User: A histidine on a helix near the N-terminus marks this site on a thioredoxin domain-containing protein from Dothideomycetes. The binder is a nanobody, numbered sequentially along its chain.

Target: MAQPIPIQSPLHLRALLSSTPVVVADFHATWCGPCHAIAPIFSQLSTTNSTPSSIVFVKIDVDAQKEIAREYGVSAMPTFLVFKEGTVVETVRGANVPALKVVVERARAWGEEISRAKKSREEERKKAEETKKSGEGEEVKGEETTVSGSYGISKGSGWKMSLS

Starting nanobody: QVQLVETGGGLVQAGGSLRLSCATSGFIPNILFMGWYRQAPGKERELVASISPSGKTAYADSVKGRFTISRDNAKNTISLEMNSLKPDDTAVYYCNIYSLDNPENDNWGQGTQVTVSS

Computed backbone of the complex, before any changes:
């Protein structure tokens, strides 16, 4: 049962955005009555739709995360943002349940499409490896393949253009 | 419950280097990323570096260019190479694995002390 992930820092959000195709964010505050009213619905959407390879749901307390709220221009609560591969592609302002549900359906579809595309490229790589083994690659370098370590994905604070 | 064991800390002069290692036991499903955190006296614990299952990394601005996170899938470990250390890097360093099933991220090891003298 996957509840919305409470964001603890700007780096925490960046890490999730880089590891997950689609992220749906609830910007809220403890003093915000409409935020409390819609929170159970957002939680239900999270438990119904969360999938690590496709879509995750996060919650961002704007008072605890002022830098994040400022970066994305969130000045009214609740606000829901949908990130597709790190870029904001949908915004729902206010406790608008019908709009939120429509946007989440679209977000789930995007996450599934991206996940399918990744699976297709992995299957193509496996076919290429099989062809190489049967072809000129009979002198296969019997080297152990290690998973490559670290790569810097993003540098600095260019949040408006999340593509890196 | 998975156990996390951090090693590699110690006392080092400013400008020096250390390599931290983290061993994990047990299986963690639905991993979003693995990370190194630090906590200085009187401050909250903060994430300083992360690496995803696919190898994507992210770093706090204060450590970019100086710290490198890596993992070894064969040993089920993650490491943090720390170079050009500064007194401000003094803290207890913790590793952790952030998963969809534990969004509060509350399973911590003992950590390893890093002390950087000027």
């Amino acid at each position: 049962m996957a509840q919305p992930i409470p964001i603890q820092s700007p780096l925490h959000l960046r890490a999730l955005l880089s590891s997950t195709p689609v992220v749906v964010a609830d910007f809220h505050a403890t003093w915000c009555g409409p935020c409390h009213a819609i929170a159970p619905i957002f939680s239900q959407l999270s438990t119904t739709n969360s999938t690590p390879s496709s879509i995750v749901f996060v919650k961002i307390d704007v008072d605890a995360q002022k830098e994040i709220a400022r970066e994305y221009g969130v000045s009214a609560m609740p606000t829901f943002l949908v990130f597709k591969e790190g870029t904001v592609v949908e915004t729902v302002r206010g406790a608008n349940v019908p709009a939120l549900k429509v946007v989440v359906e679209r977000a789930r579809a995007w996450g599934e499409e991206i996940s399918r595309a990744k699976k297709s490229r992995e299957e193509e790589r496996k076919k290429a490896e099989e062809t190489k083994k049967s072809g000129e690659g009979e002198e296969v370098k019997g080297e152990e393949t290690t998973v490559s370590g670290s790569y810097g994905i993003s540098k600095g604070s260019g949040w408006k253009m999340s593509l890196s | 419950q998975v156990q996390l064991v951090e090693t590699g800390g110690g006392l080092v002069q400013a400008g020096g280097s250390l390599r931290l290692s983290c061993a994990t036991s047990g299986f963690i499903p639905n991993i979003l990323f693995m990370g190194w955190y630090r906590q200085a006296p009187g401050k909250e614990r903060e994430l300083v570096a992360s690496i995803s299952p696919s190898g994507k990394t992210a770093y706090a601005d204060s450590v970019k260019g100086r710290f490198t996170i890596s993992r070894d899938n064969a040993k089920n470990t993650i490491s943090l190479e720390m170079n050009s250390l500064k007194p401000d890097d003094t803290a207890v360093y913790y590793c952790n694995i952030y998963s969809l099933d534990n969004p509060e991220n509350d399973n911590w090891g003992q950590g390893t002390q890093v002390t950087v003298s000027s």

How do they meet?

Model: Every structure and binding effect here is computed, not measured. The target offers a helix carrying L11, H12, A15, L16, S18 and S19, flanked by its N-terminal segment and a loop around P52. The nanobody's CDR1 lies across helix and loop, CDR2 meets the serines, and CDR3 reaches the N-terminal segment.

User: Does F33→A in the binder's CDR1 strengthen or weaken the complex?

Model: It is predicted to weaken it greatly. F33 rests on the target's H12, A15 and L16, whereas the alanine variant has no reliable pose. A methyl group probably cannot cover that stretch of helix.

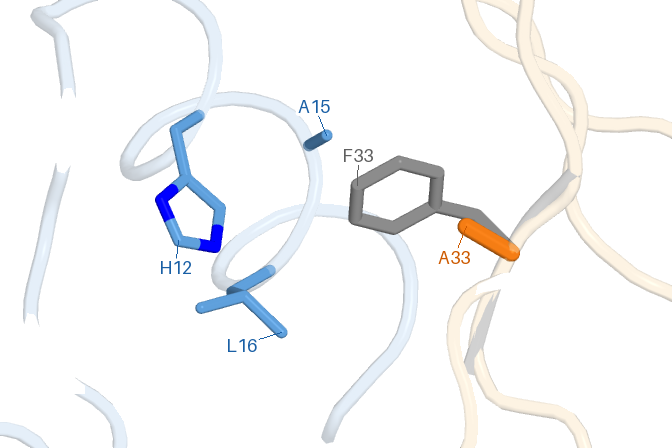
F33→A laid onto the earlier pose by target H12, A15 and L16, with the old side chain gray, the new one orange and target residues blue. The close-ups each come from a single predicted structure, whose polar contacts are dashed; the text counts only contacts that most of the models share.

User: Is L100→G in CDR3 predicted to improve on the best design so far?

Model: No, it is a large step backward. L100 nestles among the target's A2, S50, P52 and V56. With glycine, no convincing complex emerges, plausibly because it empties that space and loosens the loop.

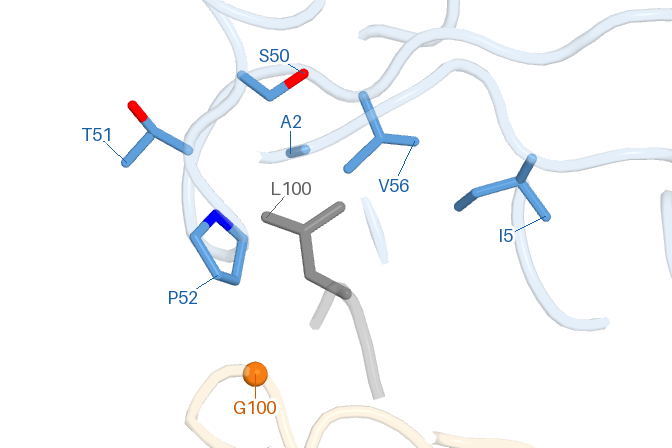
L100→G laid onto the earlier pose by target A2, S50, P52 and V56.

User: Can I order I51→N in CDR2 without losing binding?

Model: No, predicted binding drops sharply and the pose becomes uncertain. The binder's I51 has no steady target contact, so contacts don't explain this. Isoleucine here usually faces the nanobody's core, which a polar amide might unsettle.

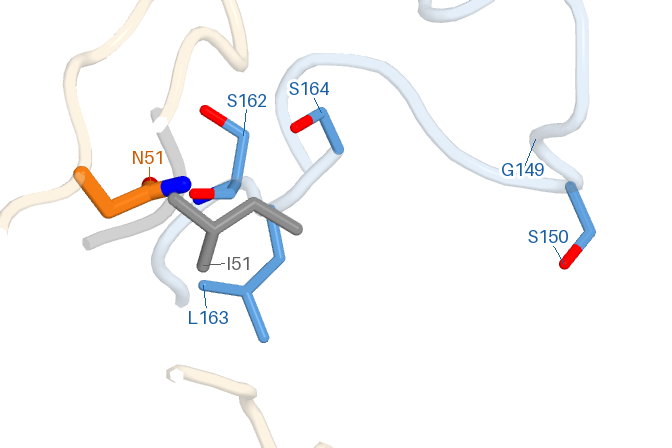
I51→N with target G149, S150 and L163.

User: Should I expect I28→T in CDR1 with Y98→L in CDR3 to boost binding?

Model: No, expect a steep decline, with no dependable pose. The binder's I28 makes no lasting target contact, while Y98 touches the target's I5 and H12 and hydrogen-bonds to the histidine. Leucine cannot make that bond, but this pairing can't show which substitution is responsible.

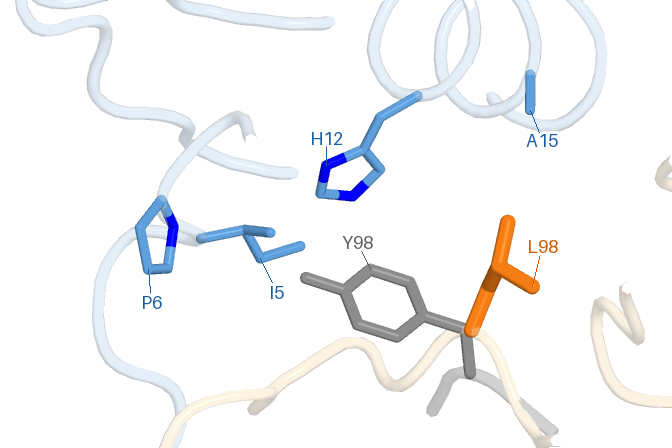
Y98→L laid onto the earlier pose by target I5 and H12.

User: Does L32→H in CDR1 strengthen or weaken the complex?

Model: It weakens it greatly in the prediction, leaving the placement unresolved. L32 sits against the target's L16 and P52, and its backbone hydrogen-bonds to target S19. A polar ring probably suits those nonpolar neighbors poorly.

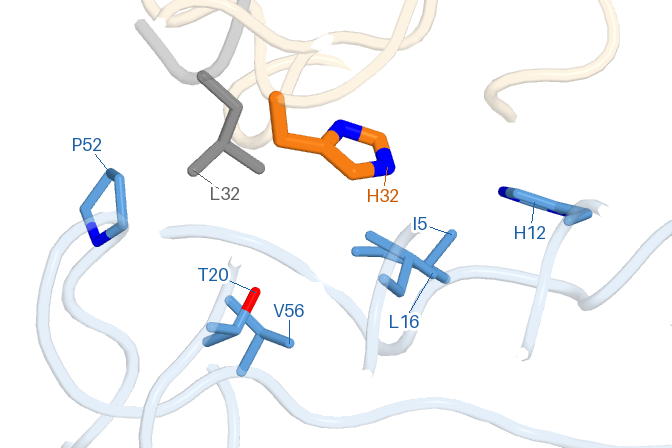
L32→H with target L16, T20 and P52.

User: Is S52→L with Y59→R, both in CDR2, a predicted improvement?

Model: No, a major setback, without a trustworthy pose. The binder's S52 touches target S19, and its Y59 only grazes target L11 and R14. Leucine might crowd the serine, or arginine might repel R14, but the effects can't be separated.

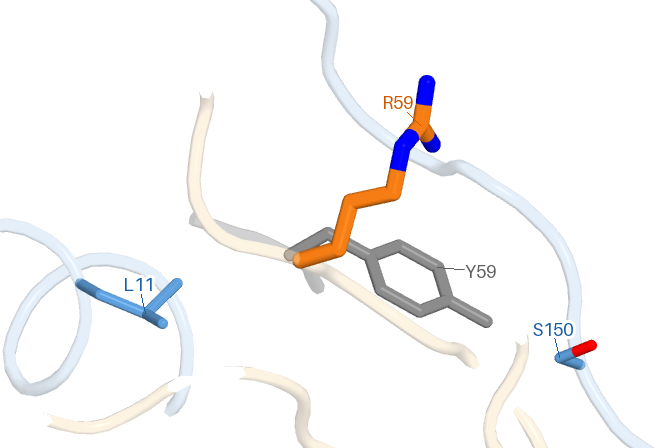
Y59→R laid onto the earlier pose by target L11 and S150.

User: Can I order L32→N without losing binding?

Model: No, binding is expected to fall heavily, and no clear pose remains. Asparagine is close to leucine in size, so together with the histidine result, this suggests that the target's L16 and P52 want a hydrophobic partner.

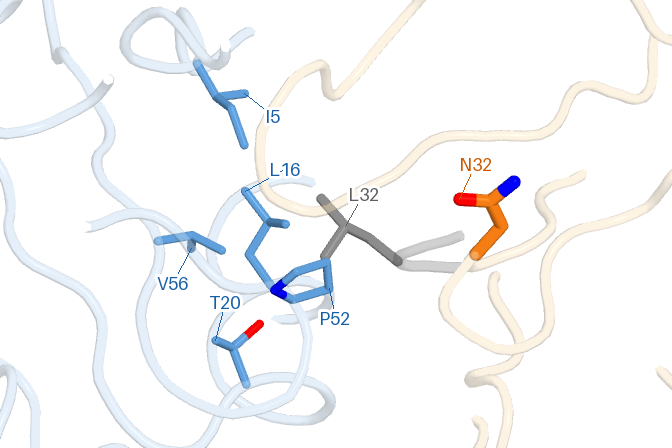
L32→N laid onto the earlier pose by target L16 and P52.

User: Should I expect a boost from I51→V with Y59→W?

Model: No, expect a large decline and an uncertain pose. The binder's I51 has no stable hold on the target and Y59 merely brushes it, so contacts explain little, even though both substitutions are chemically conservative.

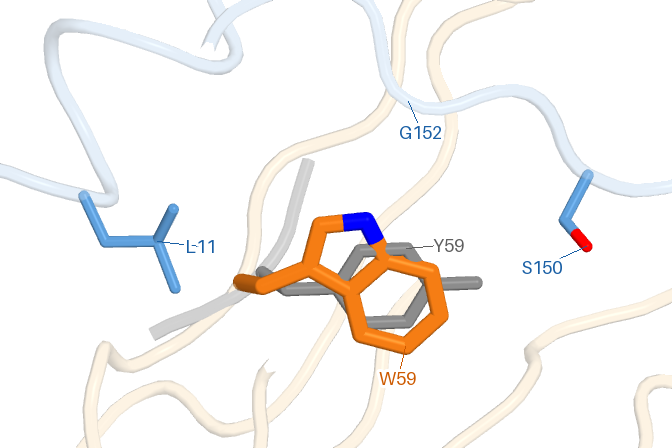
Y59→W laid onto the earlier pose by target L11, S150 and G152.

User: Does L100→W strengthen or weaken the complex?

Model: It is modelled to weaken it severely, with no settled pose. Tryptophan may be too bulky for leucine's place among the target's A2, S50, P52 and V56. Since glycine also fares badly, the space seems to favor a medium-sized side chain.

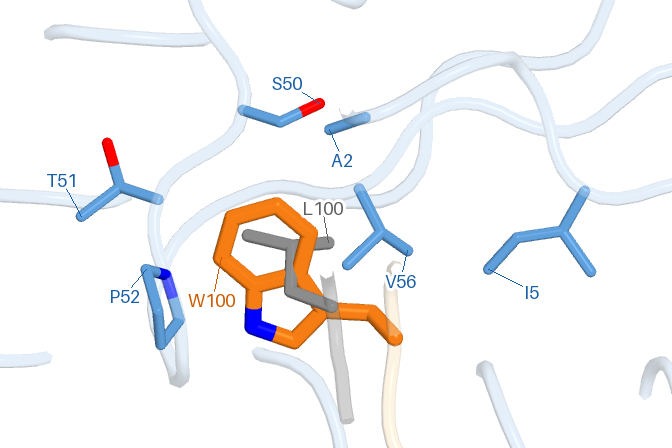
L100→W with target A2, S50, P52 and V56.

User: Is M34→E in CDR1 with A58→N in CDR2 a predicted improvement?

Model: Yes, and both carry forward into the best design so far. The binder's A58 hardly reaches target L11, whereas N58 leans on target R14 and hydrogen-bonds to S18. Binder position 34 has no steady target contact before or after. An amide suits this polar edge of the helix, but the pose also shifts, and neither substitution can be credited alone.

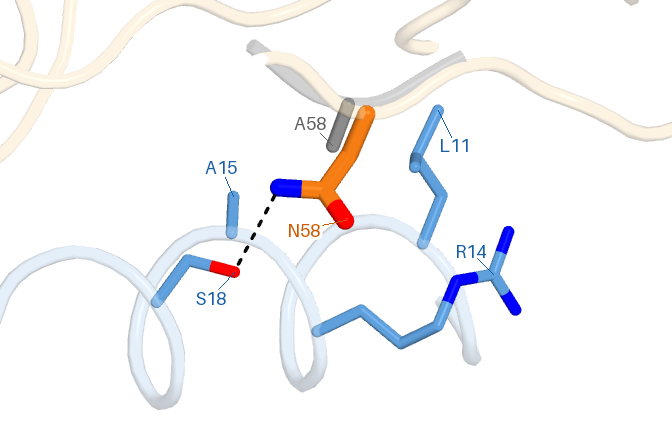
A58→N with target L11, R14 and S18.

User: Can I add S52→T without losing binding?

Model: Yes, predicted binding improves, so it stays. The binder's serine touches target S19, while threonine touches S18 as well, and the pose moves again. The added methyl probably gives a closer fit while keeping a hydroxyl beside these polar residues.

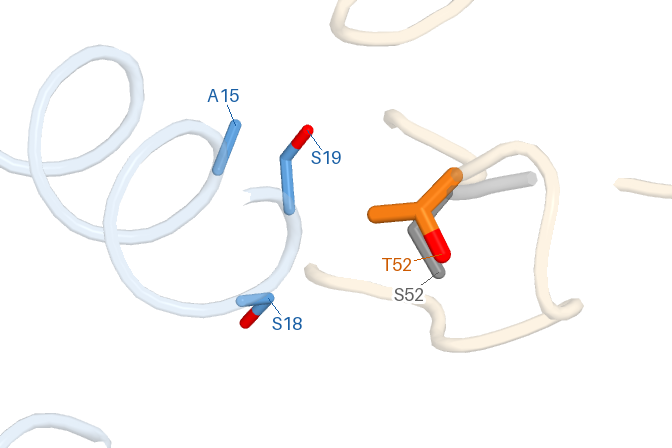
S52→T with target A15, S18 and S19.

User: Should I expect F33→L to boost binding?

Model: No, expect a decline. Leucine keeps the target's A15 and L16 but loses H12. The binder's L32 gains target V56 and its framework L47 gains H12, but N58 slips off target R14, and binder K64 approaches that like-charged arginine. Given the alanine result too, the ring's reach to H12 seems valuable.

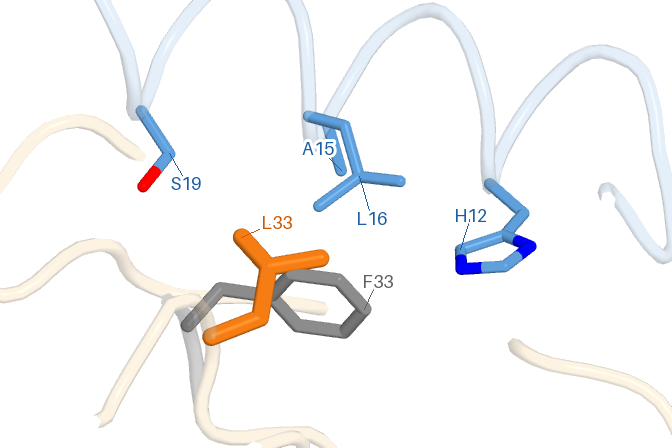
F33→L with target H12, A15 and L16.

User: Does Y98→L on its own strengthen or weaken the complex?

Model: It is predicted to strengthen it greatly, and it joins the best design so far. By now the binder's Y98 touches only target I5, without its hydrogen bond to H12. Leucine instead meets target L16, a natural hydrophobic match. Binder L47 also gains target H12, L100 regains V56, and P103 reaches Q3, suggesting that the smaller side chain lets the surfaces settle together. The earlier loss with this substitution could reflect its partner, I28→T, or the different background.

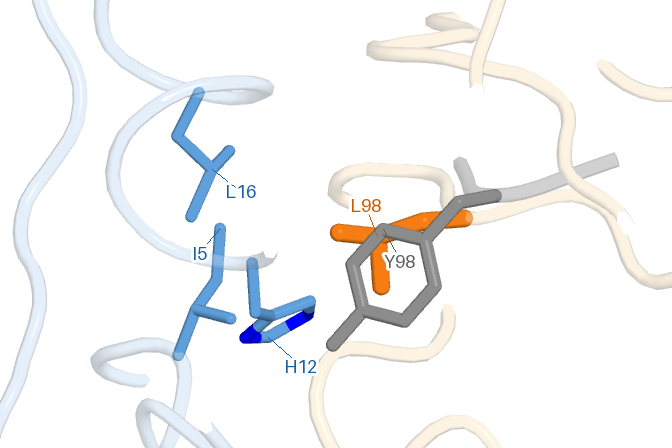
Y98→L with target I5, H12 and L16.

User: Is T52→S with P103→L in CDR3 a predicted improvement?

Model: No, a step backward. Serine gives up target S18 and keeps S19. Leucine keeps target I5 but trades Q3 for A2, and binder L100 loses target V56. The reversal at 52 undoes an earlier gain, so proline's own contribution remains unclear.

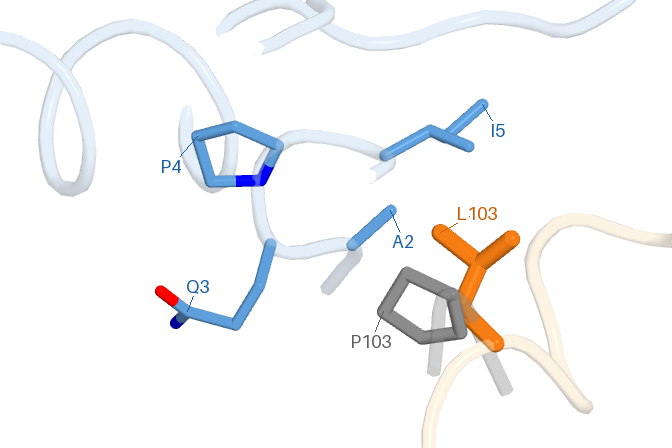
P103→L with target A2, Q3 and I5.

User: Can I order T52→Q with T57→E in CDR2 without losing binding?

Model: No, computed binding drops sharply. Glutamine keeps threonine's contact with target S19 and hydrogen-bonds to the side chain and backbone of S18, while binder position 57 has no steady contact either way. However, binder L32 loses its backbone bond to S19. Binder K56 moving away from the like-charged target K118 evidently doesn't compensate. The longer glutamine may displace the helix, though the glutamate could also be responsible.

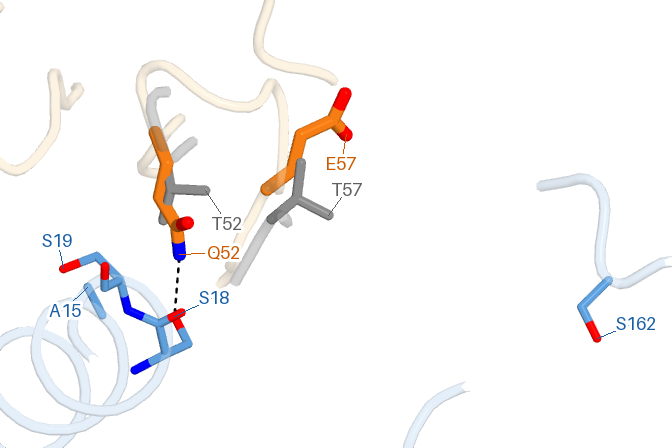
T52→Q and T57→E with target A15, S18 and S19.

User: Should I expect N58→Y to boost binding?

Model: No, expect a steep decline, with no credible pose. The binder's N58 hydrogen-bonds to target S18, and tyrosine is probably too large to do so from the same place.

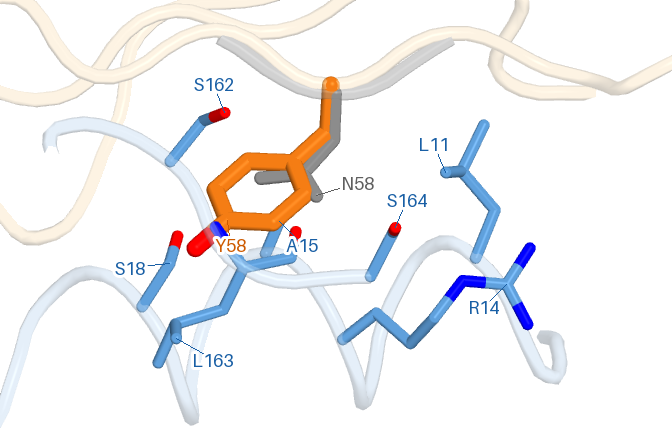
N58→Y laid onto the earlier pose by target R14, A15 and S18.

User: Which design is best overall?

Model: The one carrying M34→E, S52→T, A58→N and Y98→L. It is predicted to bind far better than the start, with a confidently modelled interface.

Final nanobody: QVQLVETGGGLVQAGGSLRLSCATSGFIPNILFEGWYRQAPGKERELVASITPSGKTNYADSVKGRFTISRDNAKNTISLEMNSLKPDDTAVYYCNILSLDNPENDNWGQGTQVTVSS

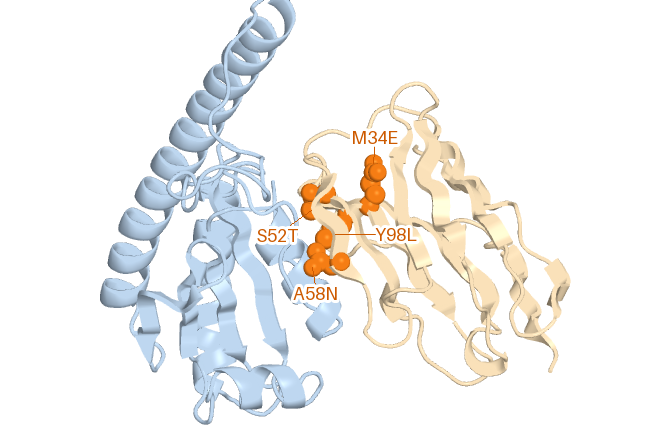
The final complex, with the target pale blue, the binder pale orange and the side chains that differ from the start as orange spheres.

User: What does this target want from a binder?

Model: The predictions favor a closely fitted hydrophobic center. That means the binder's F33 ring over target H12, A15 and L16, binder L32 and L98 against target L16, and binder L100 by target P52 and V56. At the polar edge, they favor compact hydrogen-bonding side chains: binder T52 against target S18 and S19, and N58, which arrives together with E34, bonded to S18. The best design also keeps binder L32's backbone bond to target S19, and P103 on the target's N-terminal segment.

On the binder, they argue against polar residues at 32 or 51, smaller side chains at 33, glycine or tryptophan at 100, and tyrosine at 58. Longer side chains at 52 and substitutions at 59 also look risky, though that evidence comes only from paired changes.